# Reading a nanobody's interface with YneQ

The starting design is a nanobody that rests mainly its CDR1 and CDR2 loops against YneQ, a protein from Bacillales. All structures and binding outcomes here are computed, and none has been checked by experiment.

Target sequence: MAFGIKKEELNLWKAVVASGEVALLTHYWYDERFPQYNTVTKAGCSNRQKLIRWGKSHGLKEEWLHERECFPHFDLIGKQEEEIVQIERKSNNAVLINGIK

Starting nanobody: EVQLQASGGGLVQPGGSLRLSCAASGIISYFFFESWYRQAPGKQREVVATIFGSGLAKYQDSVEGRFTISRDMAKNTVYLQMNSLKPEDTAVYFCNAFKGGGDEQDYWGQGTQVTVSS

This is the structural model for those sequences.
């Protein structure tokens, strides 16, 4: 179950994504089937091609993109989430909305 | 409405291989994760493998290295490639898909029997 997203953070994420920037929003998530995982990071951008290029730089495949919700995005979890968030903290190629991870 | 159809089970010798399929009707690439479970007679259902929307895969220790979970987005189908099968892999296998995004719902397919016997 997803939890711990502040309404202000979600709105900021949506605004940055809508402006055409890649934005990362991390939220707490728990499912007893995966007790080793406690966060998920949503990486989105209204510019689909920009998001695909960003994703490829992190080894994400275009077909992993979710397009049915408000904006195109990747849902990142586990080791993949940790590595990508750490890289982006140093590179500033994407906007990190919060600092949970 | 989401419907999952599991198939590909059968009888196989120890050391053999099978590929299970889980086809989802009308839905492509919006599940947060999809999993294969199995249940042997008299035992509780247990997760075998999971694939997340980002492509990350996770396996139960007893099957890691032998089983591979994968997804074909064009066919809206998740596969479980099962190699080096052992008698303890005998079970009914079920596929599961979890839809996140506010309406956190699990969907389950009907089981497909896998029997590993000499």

Numbering runs sequentially along each chain, without an antibody scheme. The binder's Phe32, Phe33 and Phe52 cover a largely nonpolar target surface formed by Trp29, Phe34, Tyr37, Val40 and Ile77. In CDR3, binder Asp106 forms a salt bridge with target Arg33, while binder Glu104 reaches the target's N-terminus.

Every mutation is in the binder. Each variant is built on the baseline, the best design so far, and replaces it only if predicted to bind better.

## 1. p.Phe32Met/p.Thr50Leu

Binder Phe32 lies against target Trp29, Val40 and Asp75, and binder Thr50 against target Phe34. If we introduce these mutations, does predicted binding go down?

Yes, it drops, and no reliable pose emerges. Methionine may fill the space less well than a flat ring, or leucine may crowd target Phe34, but the two effects cannot be separated.

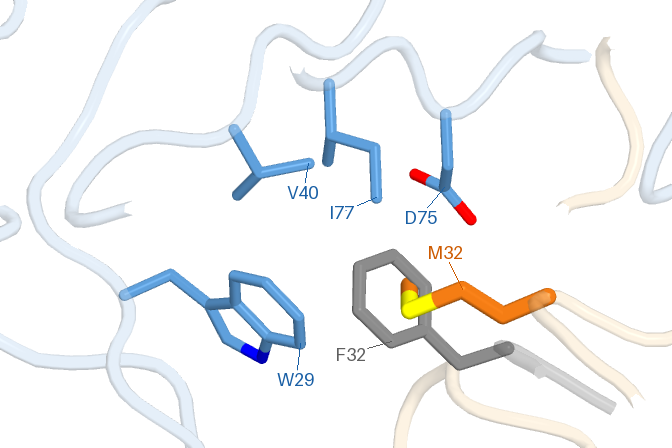
Close-up of p.Phe32Met near target Trp29, Val40, Asp75 and Ile77, with the old side chain gray, the new one orange and target residues blue. These views use one predicted model apiece and draw its polar contacts as dashes; the discussion ignores those that don't recur across predictions.

## 2. p.Ile28Tyr/p.Thr50Tyr/p.Ser54Gly

Binder Ile28 grazes target Arg68, and binder Thr50 meets target Phe34. Binder Ser54 touches target Leu76 and hydrogen-bonds to Gln80. Is the target expected to be bound less tightly after these mutations?

Yes, less tightly, with no dependable placement of the nanobody. Glycine gives up the serine hydroxyl and both tyrosines add bulk, so any of the three could be responsible.

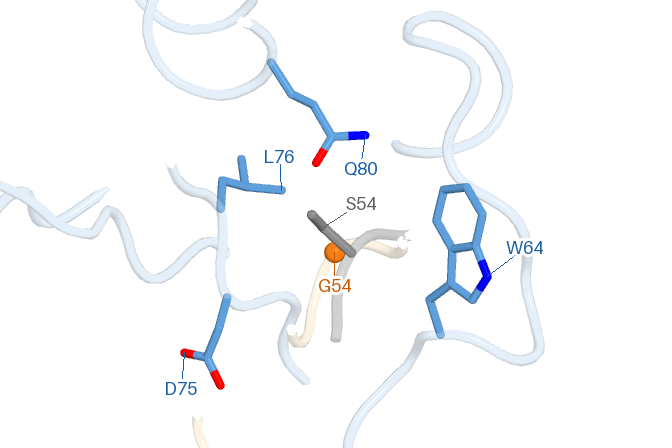
The p.Ser54Gly site with target Trp64, Asp75, Leu76 and Gln80.

## 3. p.Leu56Tyr

Binder Leu56, in CDR2, rests against target Ile77. What is the likely effect of tyrosine here?

A predicted gain in binding, making this the new baseline. Binder Tyr56 hydrogen-bonds to target Tyr37 and lies against Tyr37, Gly78 and Gln80. A long ring with a polar tip probably suits this partly polar edge of the site.

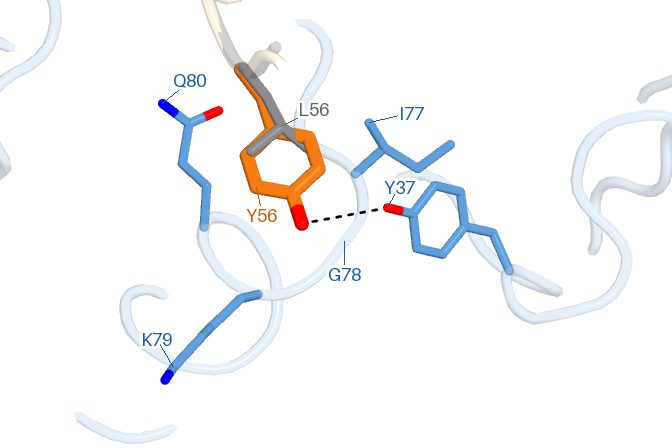
The p.Leu56Tyr site with target Tyr37, Ile77, Gly78, Lys79 and Gln80.

## 4. p.Ser54Ile

In the baseline, binder Ser54 hydrogen-bonds to target Gln80 and the backbone of Asp75. Claim: the isoleucine variant is predicted to be the better binder. Agree or disagree?

Disagree; it is predicted to bind worse, and its pose is uncertain. Isoleucine has no hydroxyl, and with these neighbors its nonpolar surface apparently fails to repay the lost hydrogen bonds.

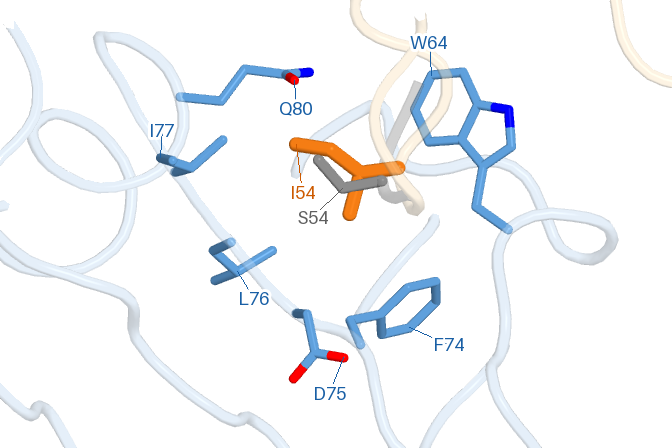
The p.Ser54Ile site with target Trp64, Asp75, Leu76, Ile77 and Gln80.

## 5. p.Ser54Ile/p.Lys99His/p.Gly101Asp

Binder Ser54 bonds to target Asp75 and Gln80, while Lys99 and Gly101 in CDR3 make no lasting contact. Would this variant be preferred over the baseline for engaging the target?

No, the baseline is predicted to bind better. The variant finds no trustworthy pose. As p.Ser54Ile was already costly alone, the CDR3 mutations seem not to rescue it.

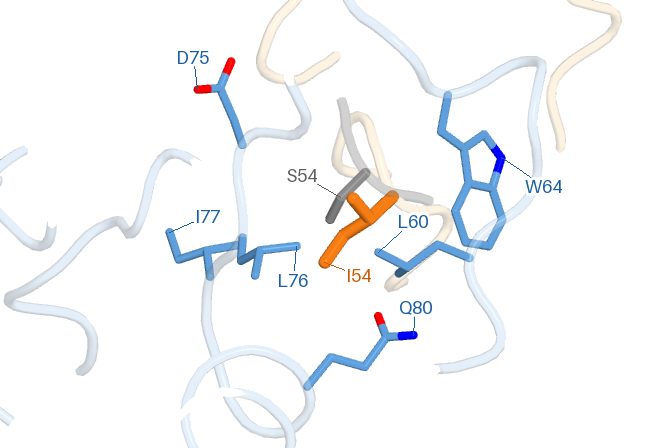
The p.Ser54Ile site with target Leu60, Trp64, Asp75, Leu76, Ile77 and Gln80.

## 6. p.Gly102Glu

Binder Gly102, in CDR3, has no persistent partner on the target. If we introduce glutamate, does predicted binding go down?

No, it holds about steady, and the baseline stays. Binder Glu102 finds no regular partner either, which probably explains the indifference. Nearby, binder Glu104 gains a hydrogen bond to the backbone of target Met1, without evident benefit.

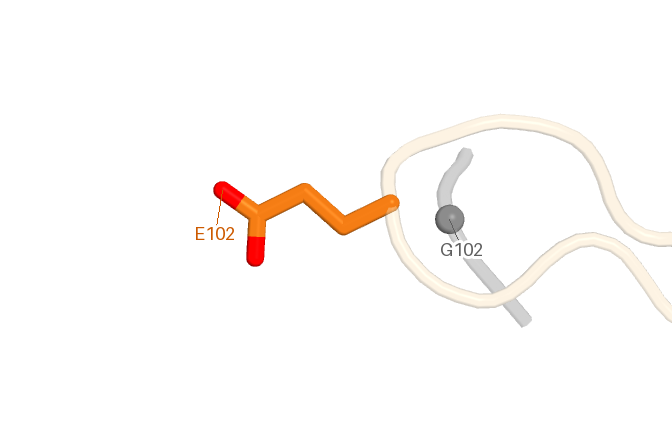
The p.Gly102Glu site, with no target residue close enough to draw.

## 7. p.Tyr30Asp

Binder Tyr30, in CDR1, leans on target His66 and hydrogen-bonds to Asp75. Is the target expected to be bound less tightly after this mutation?

Yes, less tightly, and no convincing pose forms. Aspartate is shorter and cannot donate tyrosine's hydrogen bond. In this baseline, it seems to find nothing to replace the ring's contacts.

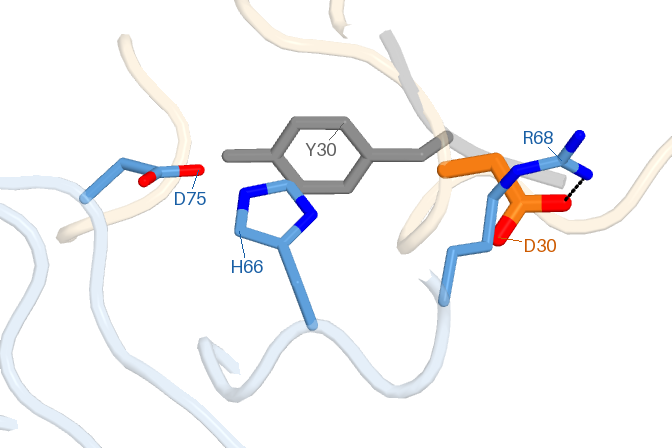
The p.Tyr30Asp site with target His66, Arg68 and Asp75.

## 8. p.Phe32Tyr/p.Phe98Gly

Binder Phe32 nestles among target Trp29, Val40, Asp75 and Ile77, while binder Phe98 only brushes target Asp31 and Arg33. What is the likely effect of these mutations?

A large predicted loss, with no reliable pose. A hydroxyl may not fit at position 32, and glycine at 98 may loosen CDR3. This pair alone cannot show which matters.

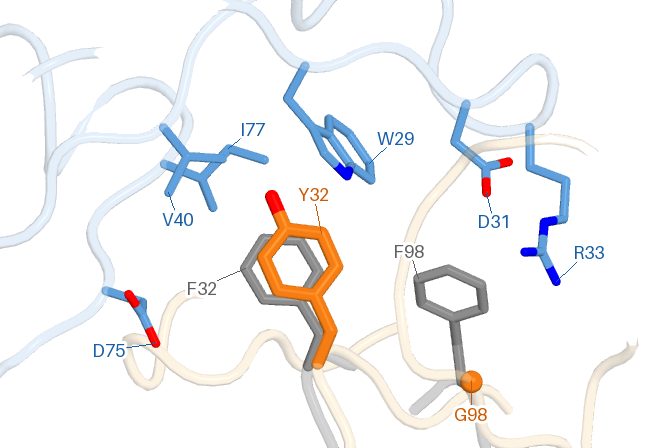
The p.Phe32Tyr/p.Phe98Gly variant laid onto the earlier design's pose, with target Trp29, Asp31, Arg33, Val40, Asp75 and Ile77.

## 9. p.Gly53Ser/p.Gly101Asp

Binder Gly53 makes glancing contact with target Trp64, and binder Gly101 has no regular partner. Claim: this variant is predicted to bind better than the baseline. Agree or disagree?

Agree; predicted binding improves, and both mutations enter the baseline. Binder Ser53 hydrogen-bonds to target His66, and binder Tyr56 gains a bond to the backbone of target Lys79. Binder Asp101 sits near the like charge of target Glu69. The hydrogen bonds may outweigh that repulsion, though neither mutation is tested alone.

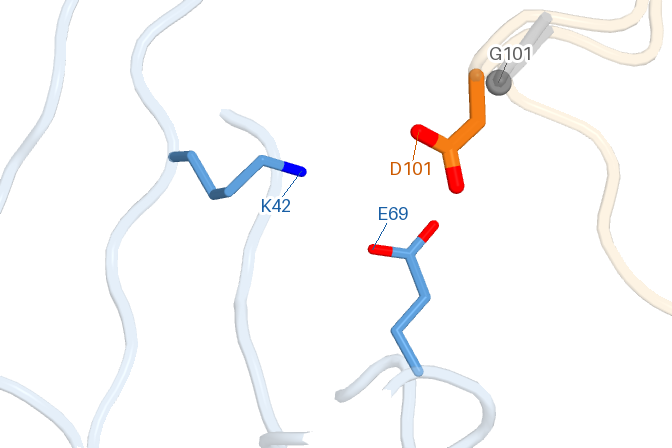
The p.Gly101Asp site with target Lys42 and Glu69.

## 10. p.Phe32Tyr

Binder Phe32 still sits among target Trp29, Val40, Asp75 and Ile77. Would the tyrosine variant be preferred over the baseline for engaging the target?

No, the baseline is predicted to bind far better, and the variant has no dependable pose. This time the hydroxyl is the only difference. The pocket probably lacks room for it, or buries it without a well-placed partner.

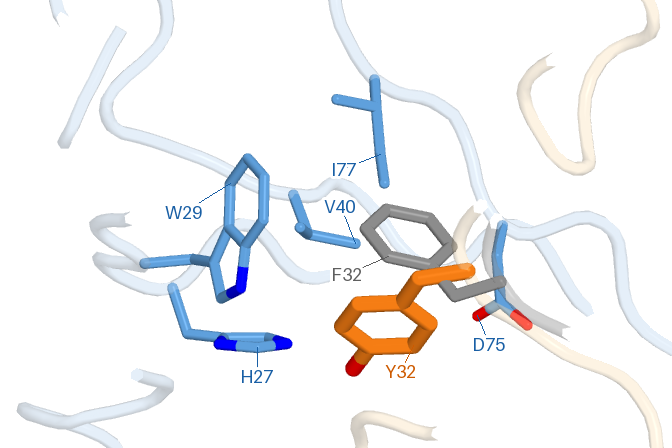
The p.Phe32Tyr site with target His27, Trp29, Val40, Asp75 and Ile77.

## 11. p.Lys99His

Binder Lys99 makes no sustained contact with the target. If we introduce histidine, does predicted binding go down?

No, it stays about level, so lysine is kept. Binder His99 merely skims target Arg68, suggesting that neither side chain contributes much in this baseline.

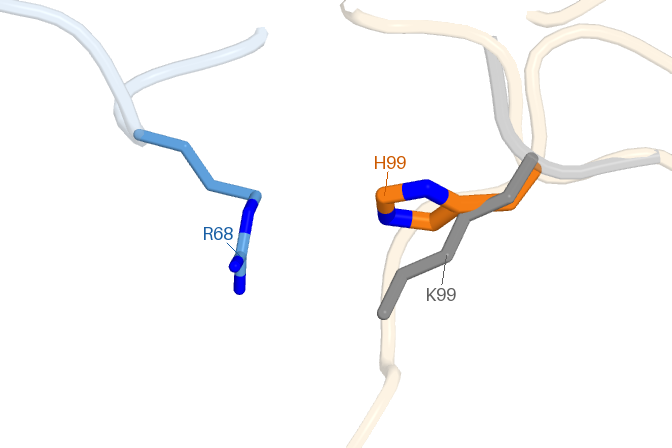
The p.Lys99His site with target Arg68.

## 12. p.Ser54Ile/p.Lys99His/p.Gly102Glu

Binder Ser54 hydrogen-bonds to target Asp75 and Gln80, while binder Lys99 and Gly102 have no steady partners. Is the target expected to be bound less tightly after these mutations?

Yes, less tightly, despite many new contacts. Binder Ile54 meets target Leu60, Trp64, Leu76 and Gln80, and binder His99 grazes target His66. Binder Glu102 and Asp101 form salt bridges with target Arg68 and Lys42, respectively. However, the serine's bonds disappear, and binder Tyr56 loses target Gly78 and Lys79. Since each CDR3 mutation was roughly neutral alone, isoleucine is the likeliest cause.

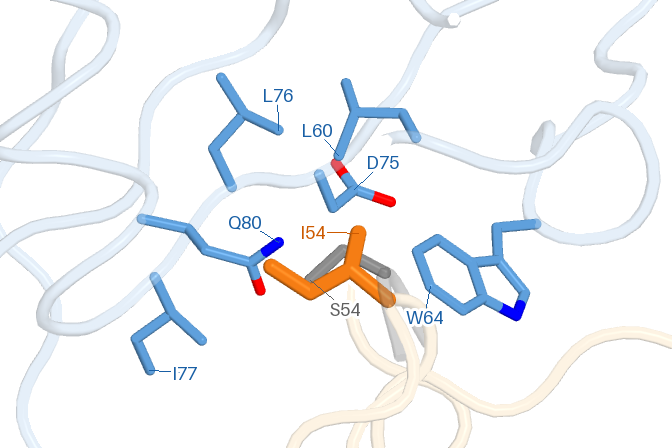
The p.Ser54Ile site with target Leu60, Trp64, Asp75, Leu76, Ile77 and Gln80.

## 13. p.Ser54Ile/p.Lys99His/p.Gln105Glu

Binder Ser54 holds target Asp75 and Gln80, whereas binder Lys99 and Gln105 make no lasting contact. What is the likely effect of these mutations?

A predicted loss in binding. Binder His99 and Glu105 stay unengaged, while Ile54 again meets target Leu60, Trp64, Leu76 and Gln80. Binder Asp101 pairs with target Lys42, but binder Tyr56 once more loses target Gly78 and Lys79. The repetition suggests that Ile54 and Tyr56 suit each other poorly.

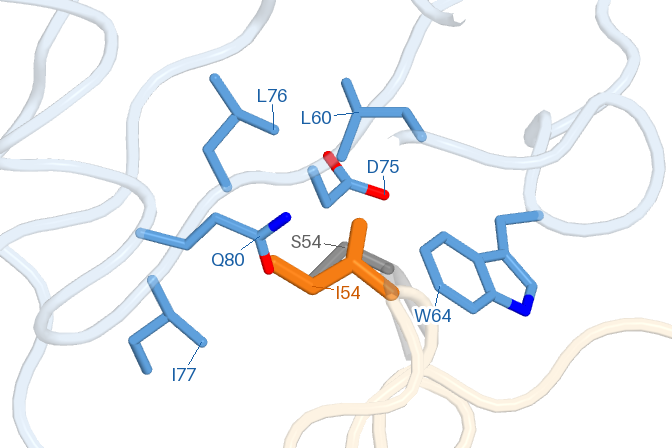
The p.Ser54Ile site among target Leu60, Trp64, Asp75, Leu76, Ile77 and Gln80.

## 14. p.Phe33Thr

Binder Phe33 lies against target Trp29, Arg33 and Phe34. Claim: the threonine variant is predicted to be the better binder. Agree or disagree?

Disagree; it is predicted to bind far worse, with no credible pose. Threonine is probably too small and polar to replace a ring bridging the target's aromatic side chains.

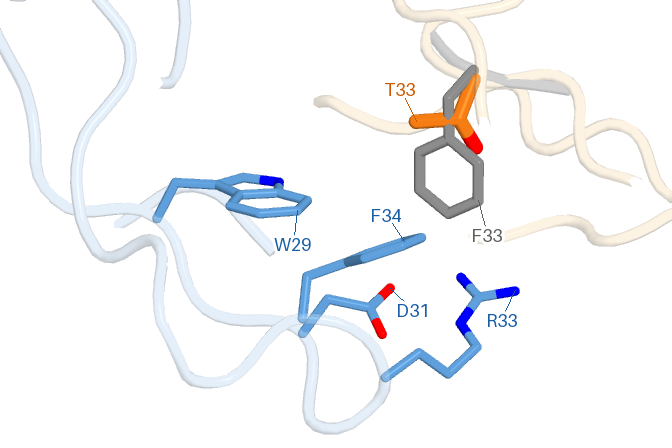
The p.Phe33Thr site with target Trp29, Asp31, Arg33 and Phe34.

## 15. p.Tyr30Asp/p.Ser54Ile/p.Tyr56Leu

Binder Tyr30 hydrogen-bonds to target His66 and Asp75, and binder Ser54 to target Asp75 and Gln80. Binder Tyr56 engages target Tyr37 and the stretch from Gly78 to Gln80. Would this variant be preferred over the baseline for engaging the target?

Yes, it is predicted to bind better and becomes the baseline. Binder Asp30 touches target His66, forms a salt bridge with Arg68 and bonds to the backbone of Glu67 and Arg68. Binder Ile54 settles against target Trp64, Leu76 and Ile77, and the restored Leu56 against target Tyr37. Elsewhere, binder Ile28 gains target Arg68, binder Ser29 bonds to target Glu69, and the binder's own Tyr37 bonds to target Arg33.

Both p.Tyr30Asp and p.Ser54Ile were setbacks alone in an earlier baseline. Perhaps the smaller Leu56 allows a shift that suits them, but the credit belongs to the combination.

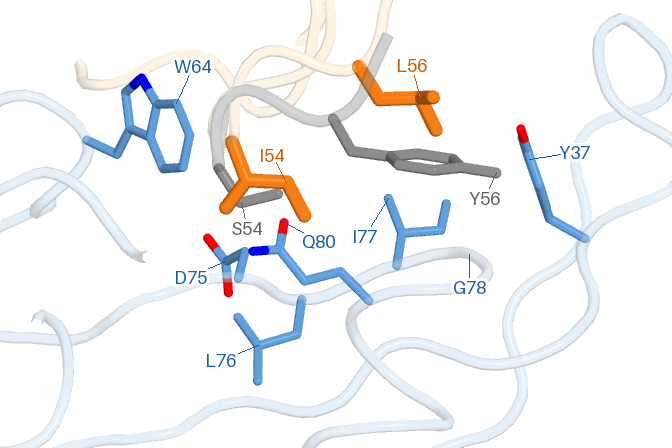
The p.Ser54Ile/p.Tyr56Leu sites with target Tyr37, Trp64, Leu76, Ile77 and Gln80.

## 16. p.Phe33Arg

Binder Phe33 keeps its contacts with target Trp29, Arg33 and Phe34. If we introduce arginine, does predicted binding go down?

Yes, it drops sharply, and no reliable pose remains. Arginine can stack on aromatic rings, but here it probably matches the shape poorly and brings positive charge close to target Arg33.

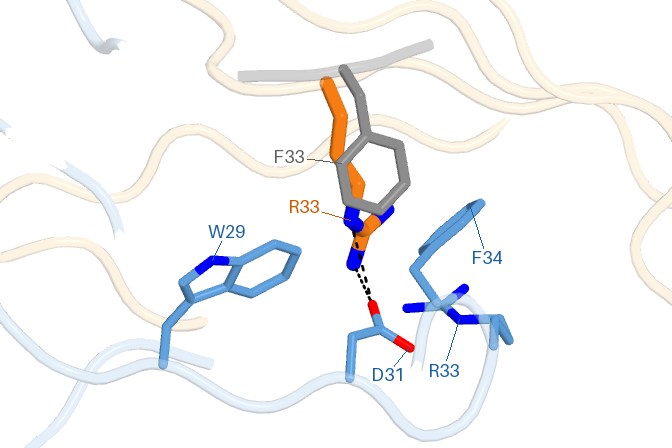
The p.Phe33Arg site with target Trp29, Asp31, Arg33 and Phe34.

## 17. p.Phe52His/p.Gly55Arg

Binder Phe52 rests on target Phe34, Tyr37 and Ile77, while binder Gly55 just reaches target Trp64. Is the target expected to be bound less tightly after these mutations?

Yes, much less tightly, with the pose unresolved. Histidine adds polarity to a greasy patch, and arginine may crowd or strain the CDR2 turn. Either could explain the result.

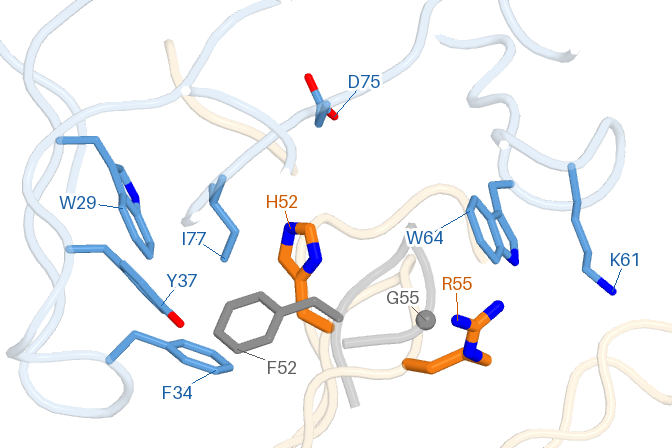
The p.Phe52His/p.Gly55Arg sites with target Phe34, Tyr37, Lys61, Trp64 and Ile77.

## 18. p.Gly100Leu

Binder Gly100, in CDR3, has no consistent contact with the target. What is the likely effect of leucine here?

A predicted gain in binding, and the mutation joins the baseline. Binder Leu100 and Phe98 now both lie against target Trp29. Binder Asp101 no longer sits near the like charge of target Asp75, while binder Glu104 releases the target's N-terminus. Covering more of the tryptophan, perhaps helped by reduced repulsion, appears to outweigh that loss.

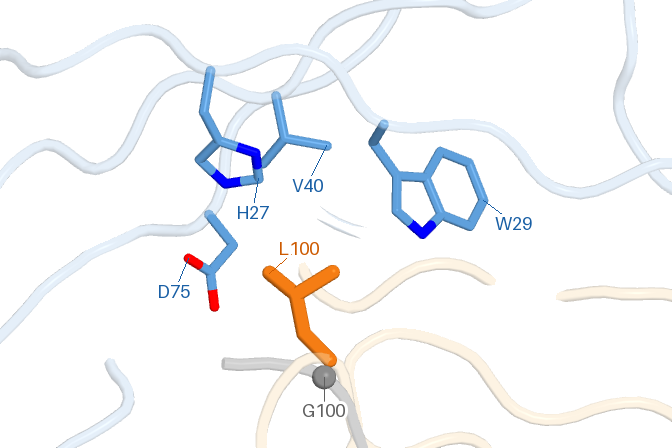
The p.Gly100Leu site with target His27, Trp29, Val40 and Asp75.

## 19. p.Phe33Gln

Binder Phe33 sits against target Trp29, Arg33 and Phe34. Claim: the glutamine variant is predicted to be the better binder. Agree or disagree?

Disagree; it is predicted to bind far worse. Binder Gln33 only brushes those residues and target Asp31. Binder Phe52, Ile54 and Lys58 pick up target Trp29, Ile77 and Phe34, respectively, but binder Asp106 loses its salt bridge to target Arg33, and binder Met73 leaves target Glu63. As with threonine and arginine, a polar side chain seems unable to replace the ring.

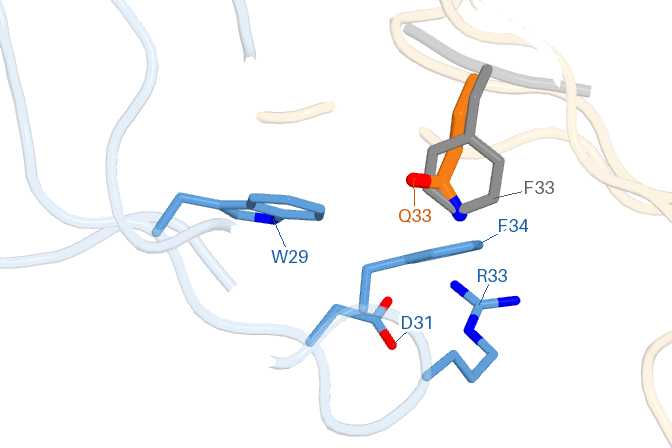
The p.Phe33Gln site with target Trp29, Asp31, Arg33 and Phe34.

## The resulting design

Variant 18 is the best overall, with a confidently modelled interface and far better predicted binding than the start. It carries p.Tyr30Asp/p.Gly53Ser/p.Ser54Ile/p.Gly100Leu/p.Gly101Asp, with position 56 back to leucine.

Final nanobody: EVQLQASGGGLVQPGGSLRLSCAASGIISDFFFESWYRQAPGKQREVVATIFSIGLAKYQDSVEGRFTISRDMAKNTVYLQMNSLKPEDTAVYFCNAFKLDGDEQDYWGQGTQVTVSS

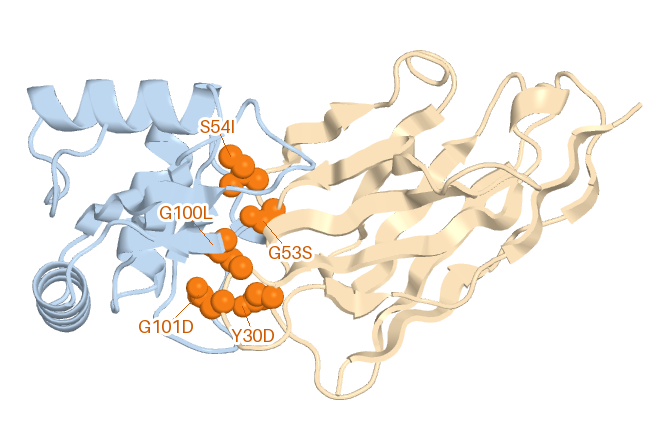
The whole final complex, with the target pale blue, the binder pale orange and side chains that differ from the start as orange spheres.

## What YneQ wants from a binder

The predictions favor a nonpolar, aromatic core. Binder Phe32 fits among target Trp29, Val40, Asp75 and Ile77, and binder Phe33 spans target Trp29, Arg33 and Phe34. Binder Phe52 covers target Phe34, Tyr37 and Ile77, though it is never changed alone. Leucine at binder position 100 usefully extends this core over target Trp29.

Around the core, the favored design pairs opposite charges: binder Asp30 with target Arg68, binder Asp106 with target Arg33, and binder Lys99 with target Glu69. Binder positions 30, 54 and 56 are best chosen together, with aspartate, isoleucine and leucine preferred as a set over tyrosine, serine and tyrosine.

The predictions disfavor a hydroxyl on the ring at binder position 32, polar or charged replacements at 33, and Ile54 alongside Tyr56. They also give little reason to add charge at a CDR3 position that has no steady partner on the target.